# A nanobody against a DUF2218 protein

A tryptophan on a strand marks this site on a DUF2218 domain-containing protein from Actinomycetes, alongside a loop and helices rich in charged residues and histidines. The binder is a nanobody (VHH). All structures and outcomes here come from computation, and none is measured in a laboratory.

Target sequence: MLTAETQIPTDLASRYLTQLCRHATAVATAGHRFRPHAGGDTPIRDVHPSAEASDTSGVIRFGPWGRCTLEAAATTLTVRVEAVDQEKLSRIQDIITHDLHRFGGREHPTVTWPEPAAPGTGATT

Starting nanobody: QLQLVESGGGLVQAGGSMRLSCAASRNEILISMGWHRQAPGKQRELVAKITVTITKYADSVKGRFTISRDNTKNTVYLQMNSLKVEDTAVYYCAALSLANYQTYWGQGTQVTVSS

Numbering runs sequentially along each chain, without an antibody scheme. Each trial makes one mutation in the reference, the best nanobody so far.

## The CDR3 edge and the helix-facing CDR2

Q: What does Tyr104 to Phe do at the end of CDR3?

A: Computed binding is about the same, so the reference stays. The tyrosine has no consistent target partner. Phenylalanine, lacking the hydroxyl, rests against target Ile44, while binder Gln102 leaves target Asp46. The two changes may offset each other.

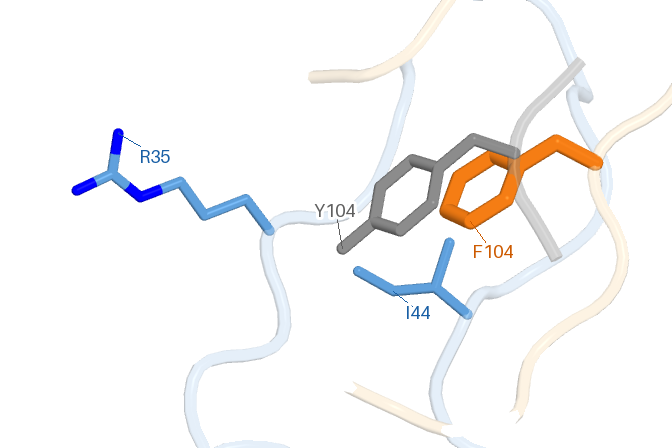
Tyr104 to Phe near target Arg35 and Ile44, with the old side chain gray, the new one orange and target residues blue. Here and below, any dashes link polar atoms that lie close in one sampled model; a bond that most other predictions lack is treated as absent in the text.

Q: How does Thr51 to Lys fare in CDR2?

A: It is strongly disfavored by the calculation. Threonine only grazes target Asp94, and although lysine could in principle pair with that acid, the variant cannot be placed reliably on the target. The long side chain may lack room.

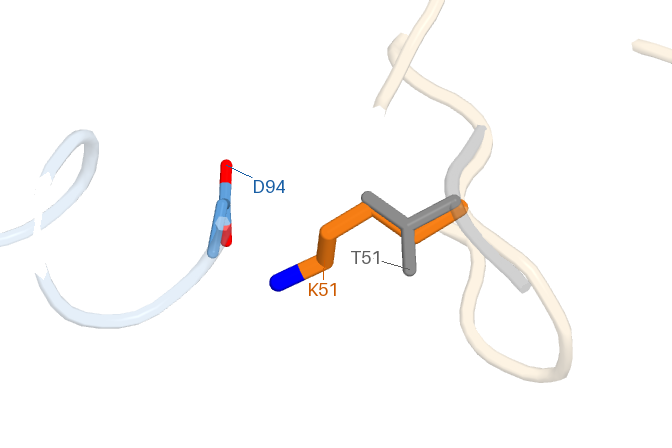
Thr51 to Lys, overlaid on the reference pose, beside target Asp94.

## The nonpolar contacts around target Ile95

Q: What follows from Tyr101 to Lys in CDR3?

A: The result is a large predicted loss. The tyrosine hydrogen-bonds to target His23 and nestles among target Val27, Pro49, Phe62, Trp65 and Ile95. With lysine, no dependable complex emerges, probably because a charge suits this largely nonpolar pocket much less than a ring does.

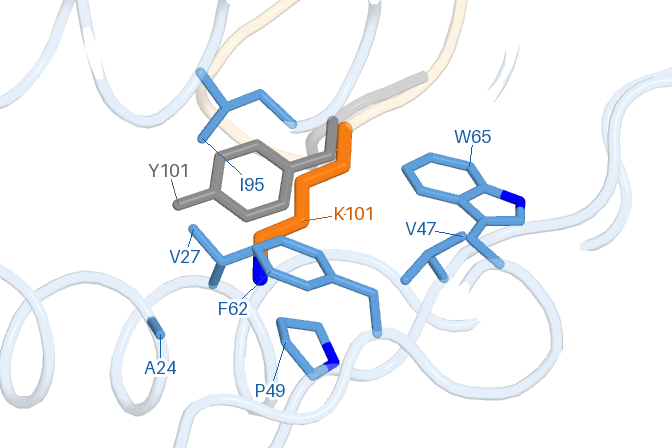
Tyr101 to Lys, overlaid on the reference pose, among target Val27, Pro49, Phe62, Trp65 and Ile95.

Q: What about Ile31 to Leu in CDR1?

A: Computed binding goes down sharply. Isoleucine lies against Asp94, Ile95 and His98 on a target helix, whereas the leucine variant's placement is uncertain. The two side chains differ only in branching, which suggests that shape matters here as well as nonpolar character.

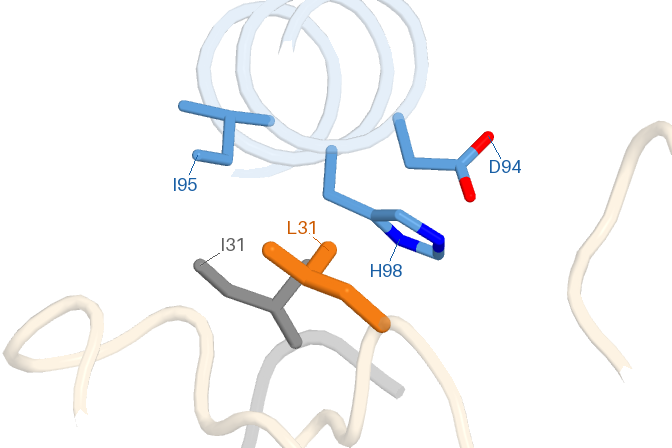
Ile31 to Leu beside target Asp94, Ile95 and His98.

## Along the helix from target Ser90 to Arg102

Q: What is the effect of Thr51 to His in CDR2?

A: It is predicted to impair binding. Where threonine brushes target Asp94, histidine hydrogen-bonds to that residue's backbone and presses against both it and target Thr97. The nanobody shifts, and its Lys49 gains a hydrogen bond to target Ser90. These added contacts do not explain the loss.

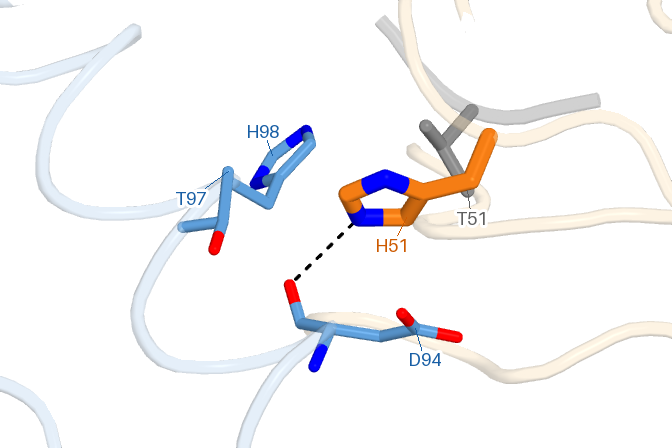
Thr51 to His with target Asp94, Thr97 and His98.

Q: How does Leu96 to Phe in CDR3 compare?

A: It comes out ahead in the prediction and becomes the reference. Leucine leans on target Arg91, while phenylalanine reaches target Trp65 and Ile95, plausibly better company for a nonpolar side chain. As the pose adjusts, binder Ile29 meets target Arg102 and binder Thr51 hydrogen-bonds to target Asp94. The salt bridge from binder Lys49 to that aspartate is lost, and binder Tyr101 leaves the tryptophan.

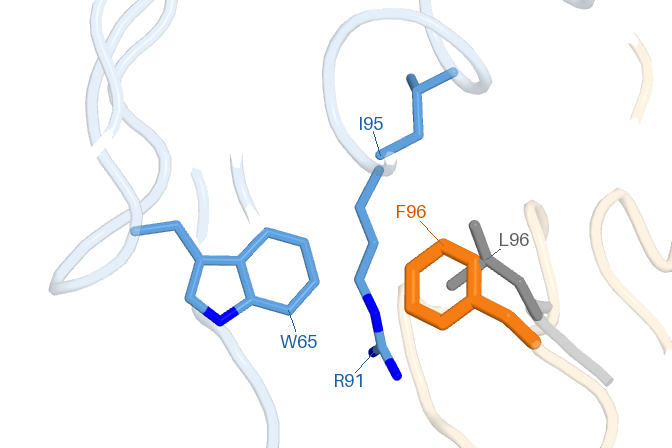
Leu96 to Phe with target Trp65, Arg91 and Ile95.

Q: What happens with Leu98 to Glu, also in CDR3?

A: This is a predicted gain, carried forward with Phe96. Leucine sits among target His23, Ile95, His98, Asp99 and Arg102, a mostly polar group. Glutamate forms a salt bridge with target Arg102, and a backbone hydrogen bond links it to target Arg45. The nanobody moves, restoring the bridge between its Lys49 and target Asp94. These pairings may outweigh the nearby negative charge of target Asp99.

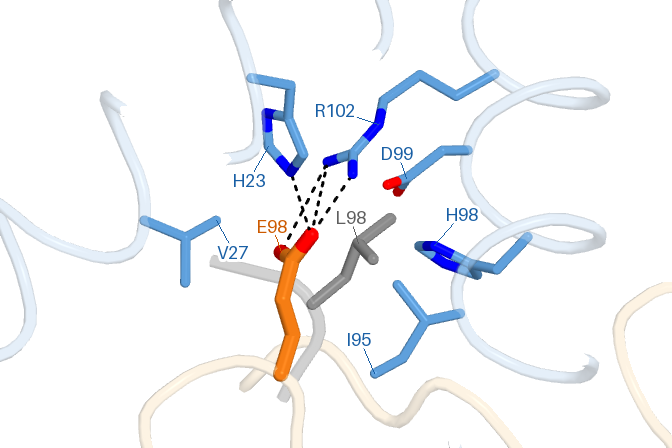
Leu98 to Glu among target His23, His98, Asp99 and Arg102.

Q: Where does Val52 to Ser in CDR2 leave the design?

A: It comes out behind in the prediction. Valine rests against target His98 and His101, but serine finds no lasting partner. In the altered pose, binder Ser32 and Thr51 also lose hydrogen bonds to target Asp94. The histidine rings seem to prefer a nonpolar neighbor here.

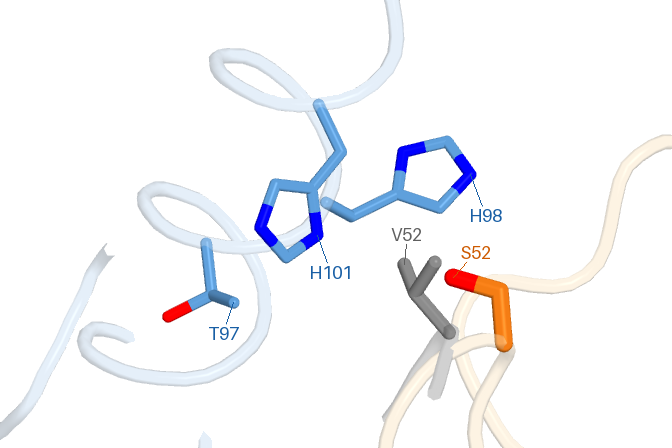
Val52 to Ser near target Thr97, His98 and His101.

Q: What does Thr51 to Tyr do in CDR2?

A: It is predicted to impair binding severely. In this reference, threonine hydrogen-bonds to target Asp94 and lies against it and target Thr97, and tyrosine does the same. However, the pose changes, separating binder Val52 from target His98 and binder Tyr101 from target Pro49. Lysine, histidine and tyrosine are all larger than threonine, so limited space could account for all three losses.

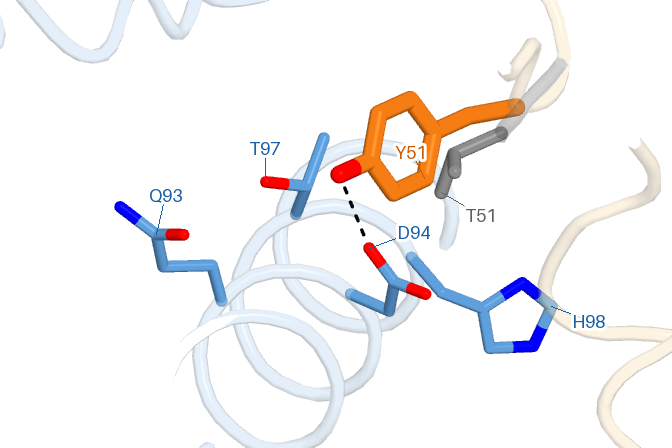
Thr51 to Tyr with target Gln93, Asp94, Thr97 and His98.

## CDR3 and the target loop

Q: How does Ala99 to Ser fare?

A: The prediction is essentially level, and alanine stays. A backbone hydrogen bond with target Arg45 gives way to faint contact with target Val27 and Ala30. The nanobody resettles, losing hydrogen bonds to target Asp94 while its Glu98 gains packing against target His23 and His98, perhaps an even trade.

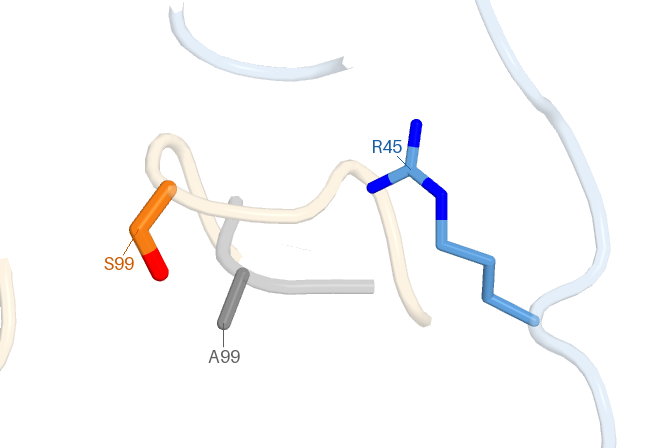
Ala99 to Ser beside target Arg45.

Q: What follows from Gln102 to Ala?

A: It is predicted to improve binding and joins Phe96 and Glu98 in the reference. Glutamine's hydrogen bond to target Asp46 is exchanged for a methyl group against target Pro43, which may fit the loop more easily. Elsewhere, binder Ile29 regains target Arg102 and binder Thr53 settles against target Thr97 and His101, although hydrogen bonds to target Asp94 are lost.

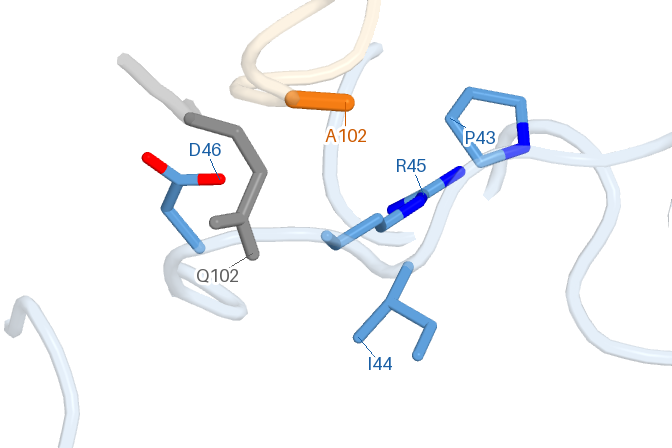
Gln102 to Ala along target Pro43, Ile44, Arg45 and Asp46.

## Across the helix face and the loop

Q: What about Thr53 to Asp in CDR2?

A: Computed binding goes down. Threonine contacts target Thr97 and His101, whereas aspartate holds on to neither. Binder Ile29 also parts from target Arg102, and binder Phe96 from target Asp46. Hydrogen bonds to target Asp94 return, but apparently do not make up for the lost packing.

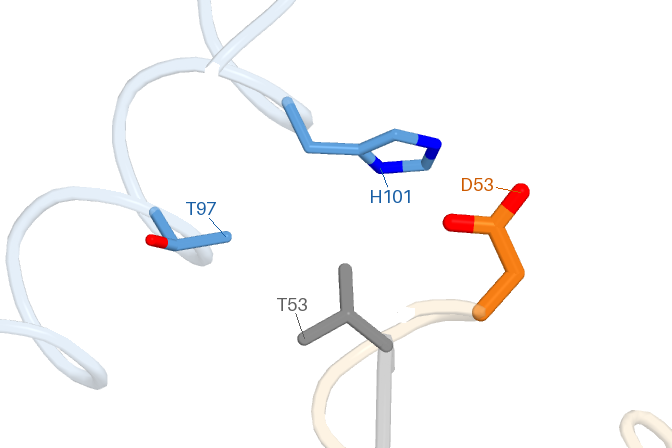
Thr53 to Asp near target Thr97 and His101.

Q: What is the effect of Phe96 to Gln in CDR3?

A: A large predicted loss follows. The ring by now lies against target Asp46, Arg91 and Ile95, while glutamine only skims the surface. The pose moves, and binder Glu98 loses its hydrogen bonds to target His23. With phenylalanine ahead of both leucine and glutamine, this position appears to need a broad nonpolar side chain.

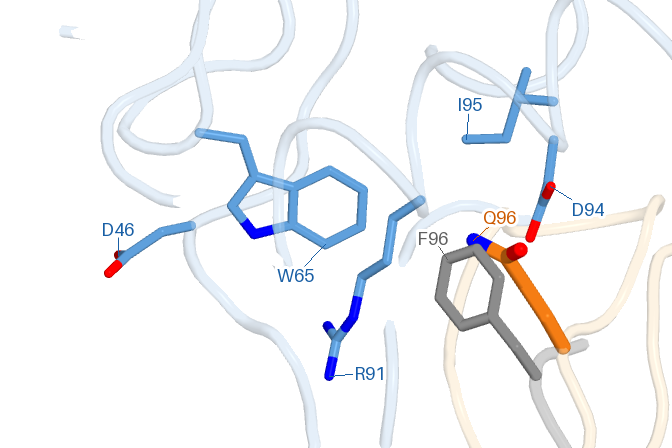
Phe96 to Gln among target Asp46, Trp65, Arg91, Asp94 and Ile95.

Q: How does Ala102 to Ser in CDR3 compare?

A: Serine is disfavored by the calculation. Alanine sits against target Pro43, but serine makes only glancing contact with the loop from there to Asp46. Since glutamine also trails alanine, a small nonpolar group seems the better match for the proline ring.

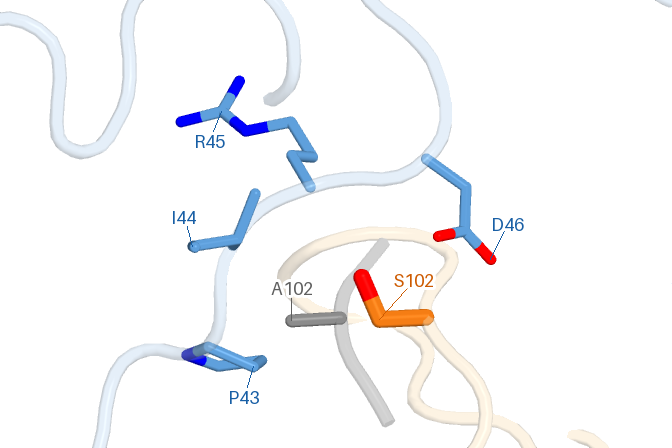
Ala102 to Ser along target Pro43, Ile44, Arg45 and Asp46.

## CDR1 and CDR2 near the helix histidines

Q: What happens with Leu30 to Ile in CDR1?

A: The variant comes out behind in the prediction. Either side chain scarcely reaches target His98, so local contacts offer no explanation. The cost may be indirect: the nanobody shifts, its Ile29 leaves target Arg102, and its Thr53 leaves target Thr97 and His101.

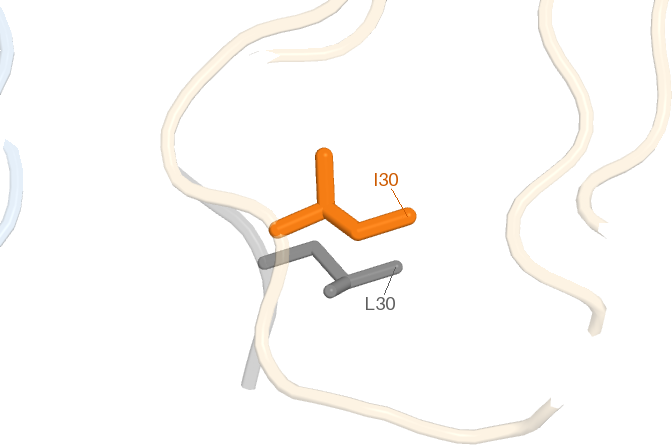
Leu30 to Ile, with no target residue close enough to draw.

Q: What does Ile29 to Asn do next door?

A: Computed binding goes down steeply. Isoleucine lies against target Arg102, while asparagine only brushes that residue and target His98. Binder Tyr101 and Thr103 also lose backbone hydrogen bonds with target Asp46. A polar amide is probably a poor substitute for hydrocarbon packing along the arginine.

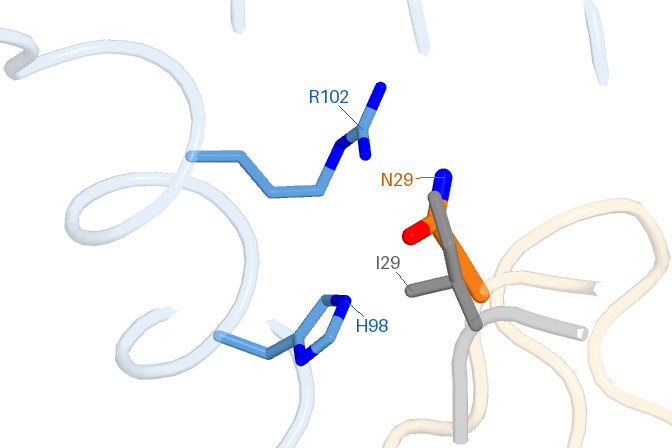
Ile29 to Asn near target His98 and Arg102.

Q: How does Thr53 to Leu fare in CDR2?

A: It is heavily disfavored by the calculation. Leucine keeps threonine's contact with target Thr97 but loses target His101, and binder Ile29 again separates from target Arg102. Both aspartate and leucine fall short, suggesting that threonine's compact shape matters more than polarity alone.

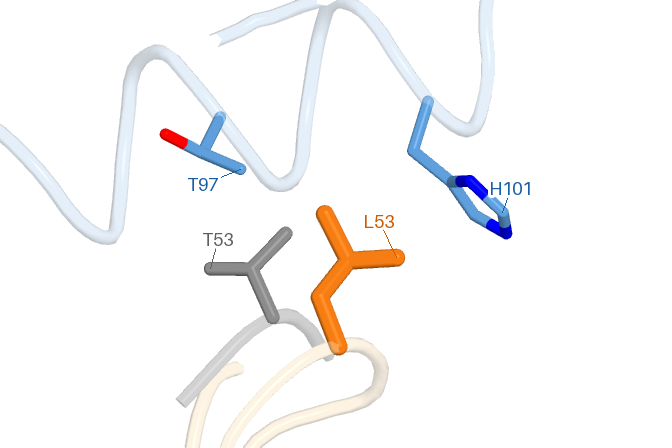
Thr53 to Leu near target Thr97 and His101.

## The whole interface

The best design combines Leu96 to Phe, Leu98 to Glu and Gln102 to Ala. It comes out far ahead of the starting nanobody in the prediction, and its interface is modelled with confidence.

Final nanobody: QLQLVESGGGLVQAGGSMRLSCAASRNEILISMGWHRQAPGKQRELVAKITVTITKYADSVKGRFTISRDNTKNTVYLQMNSLKVEDTAVYYCAAFSEANYATYWGQGTQVTVSS

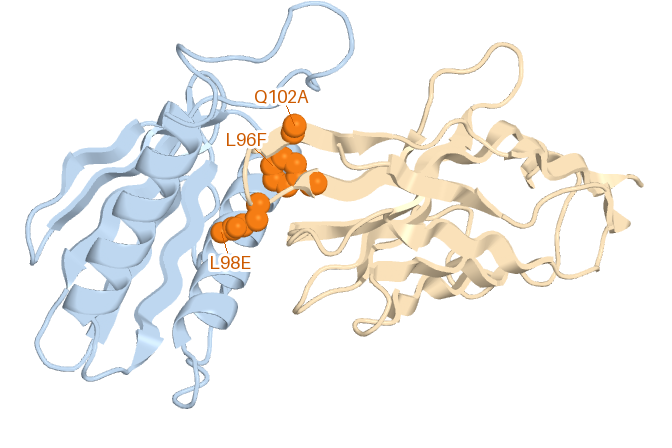
The final complex, with the target pale blue, the binder pale orange and side chains that differ from the start as orange spheres.

The predictions favor a nonpolar center around target Ile95, supplied by the binder's aromatic Phe96 and Tyr101 and its branched Ile31. Beside it they favor an acid at binder position 98 to pair with target Arg102, and nonpolar Ile29 against that same arginine. Binder Lys49 bridges to target Asp94 and binder Thr103 hydrogen-bonds to target Asp46 and Arg91, though no trial tests either directly.

Around the edges, the calculation prefers compact binder side chains: Thr51, Val52 and Thr53 along the helix, and Ala102 against target Pro43. It argues against bulk at binder position 51, against aspartate or leucine at 53, and against the polar or charged replacements tried at 29, 52, 96, 101 and 102. Even exchanging leucine and isoleucine at binder positions 30 and 31 carries a predicted cost.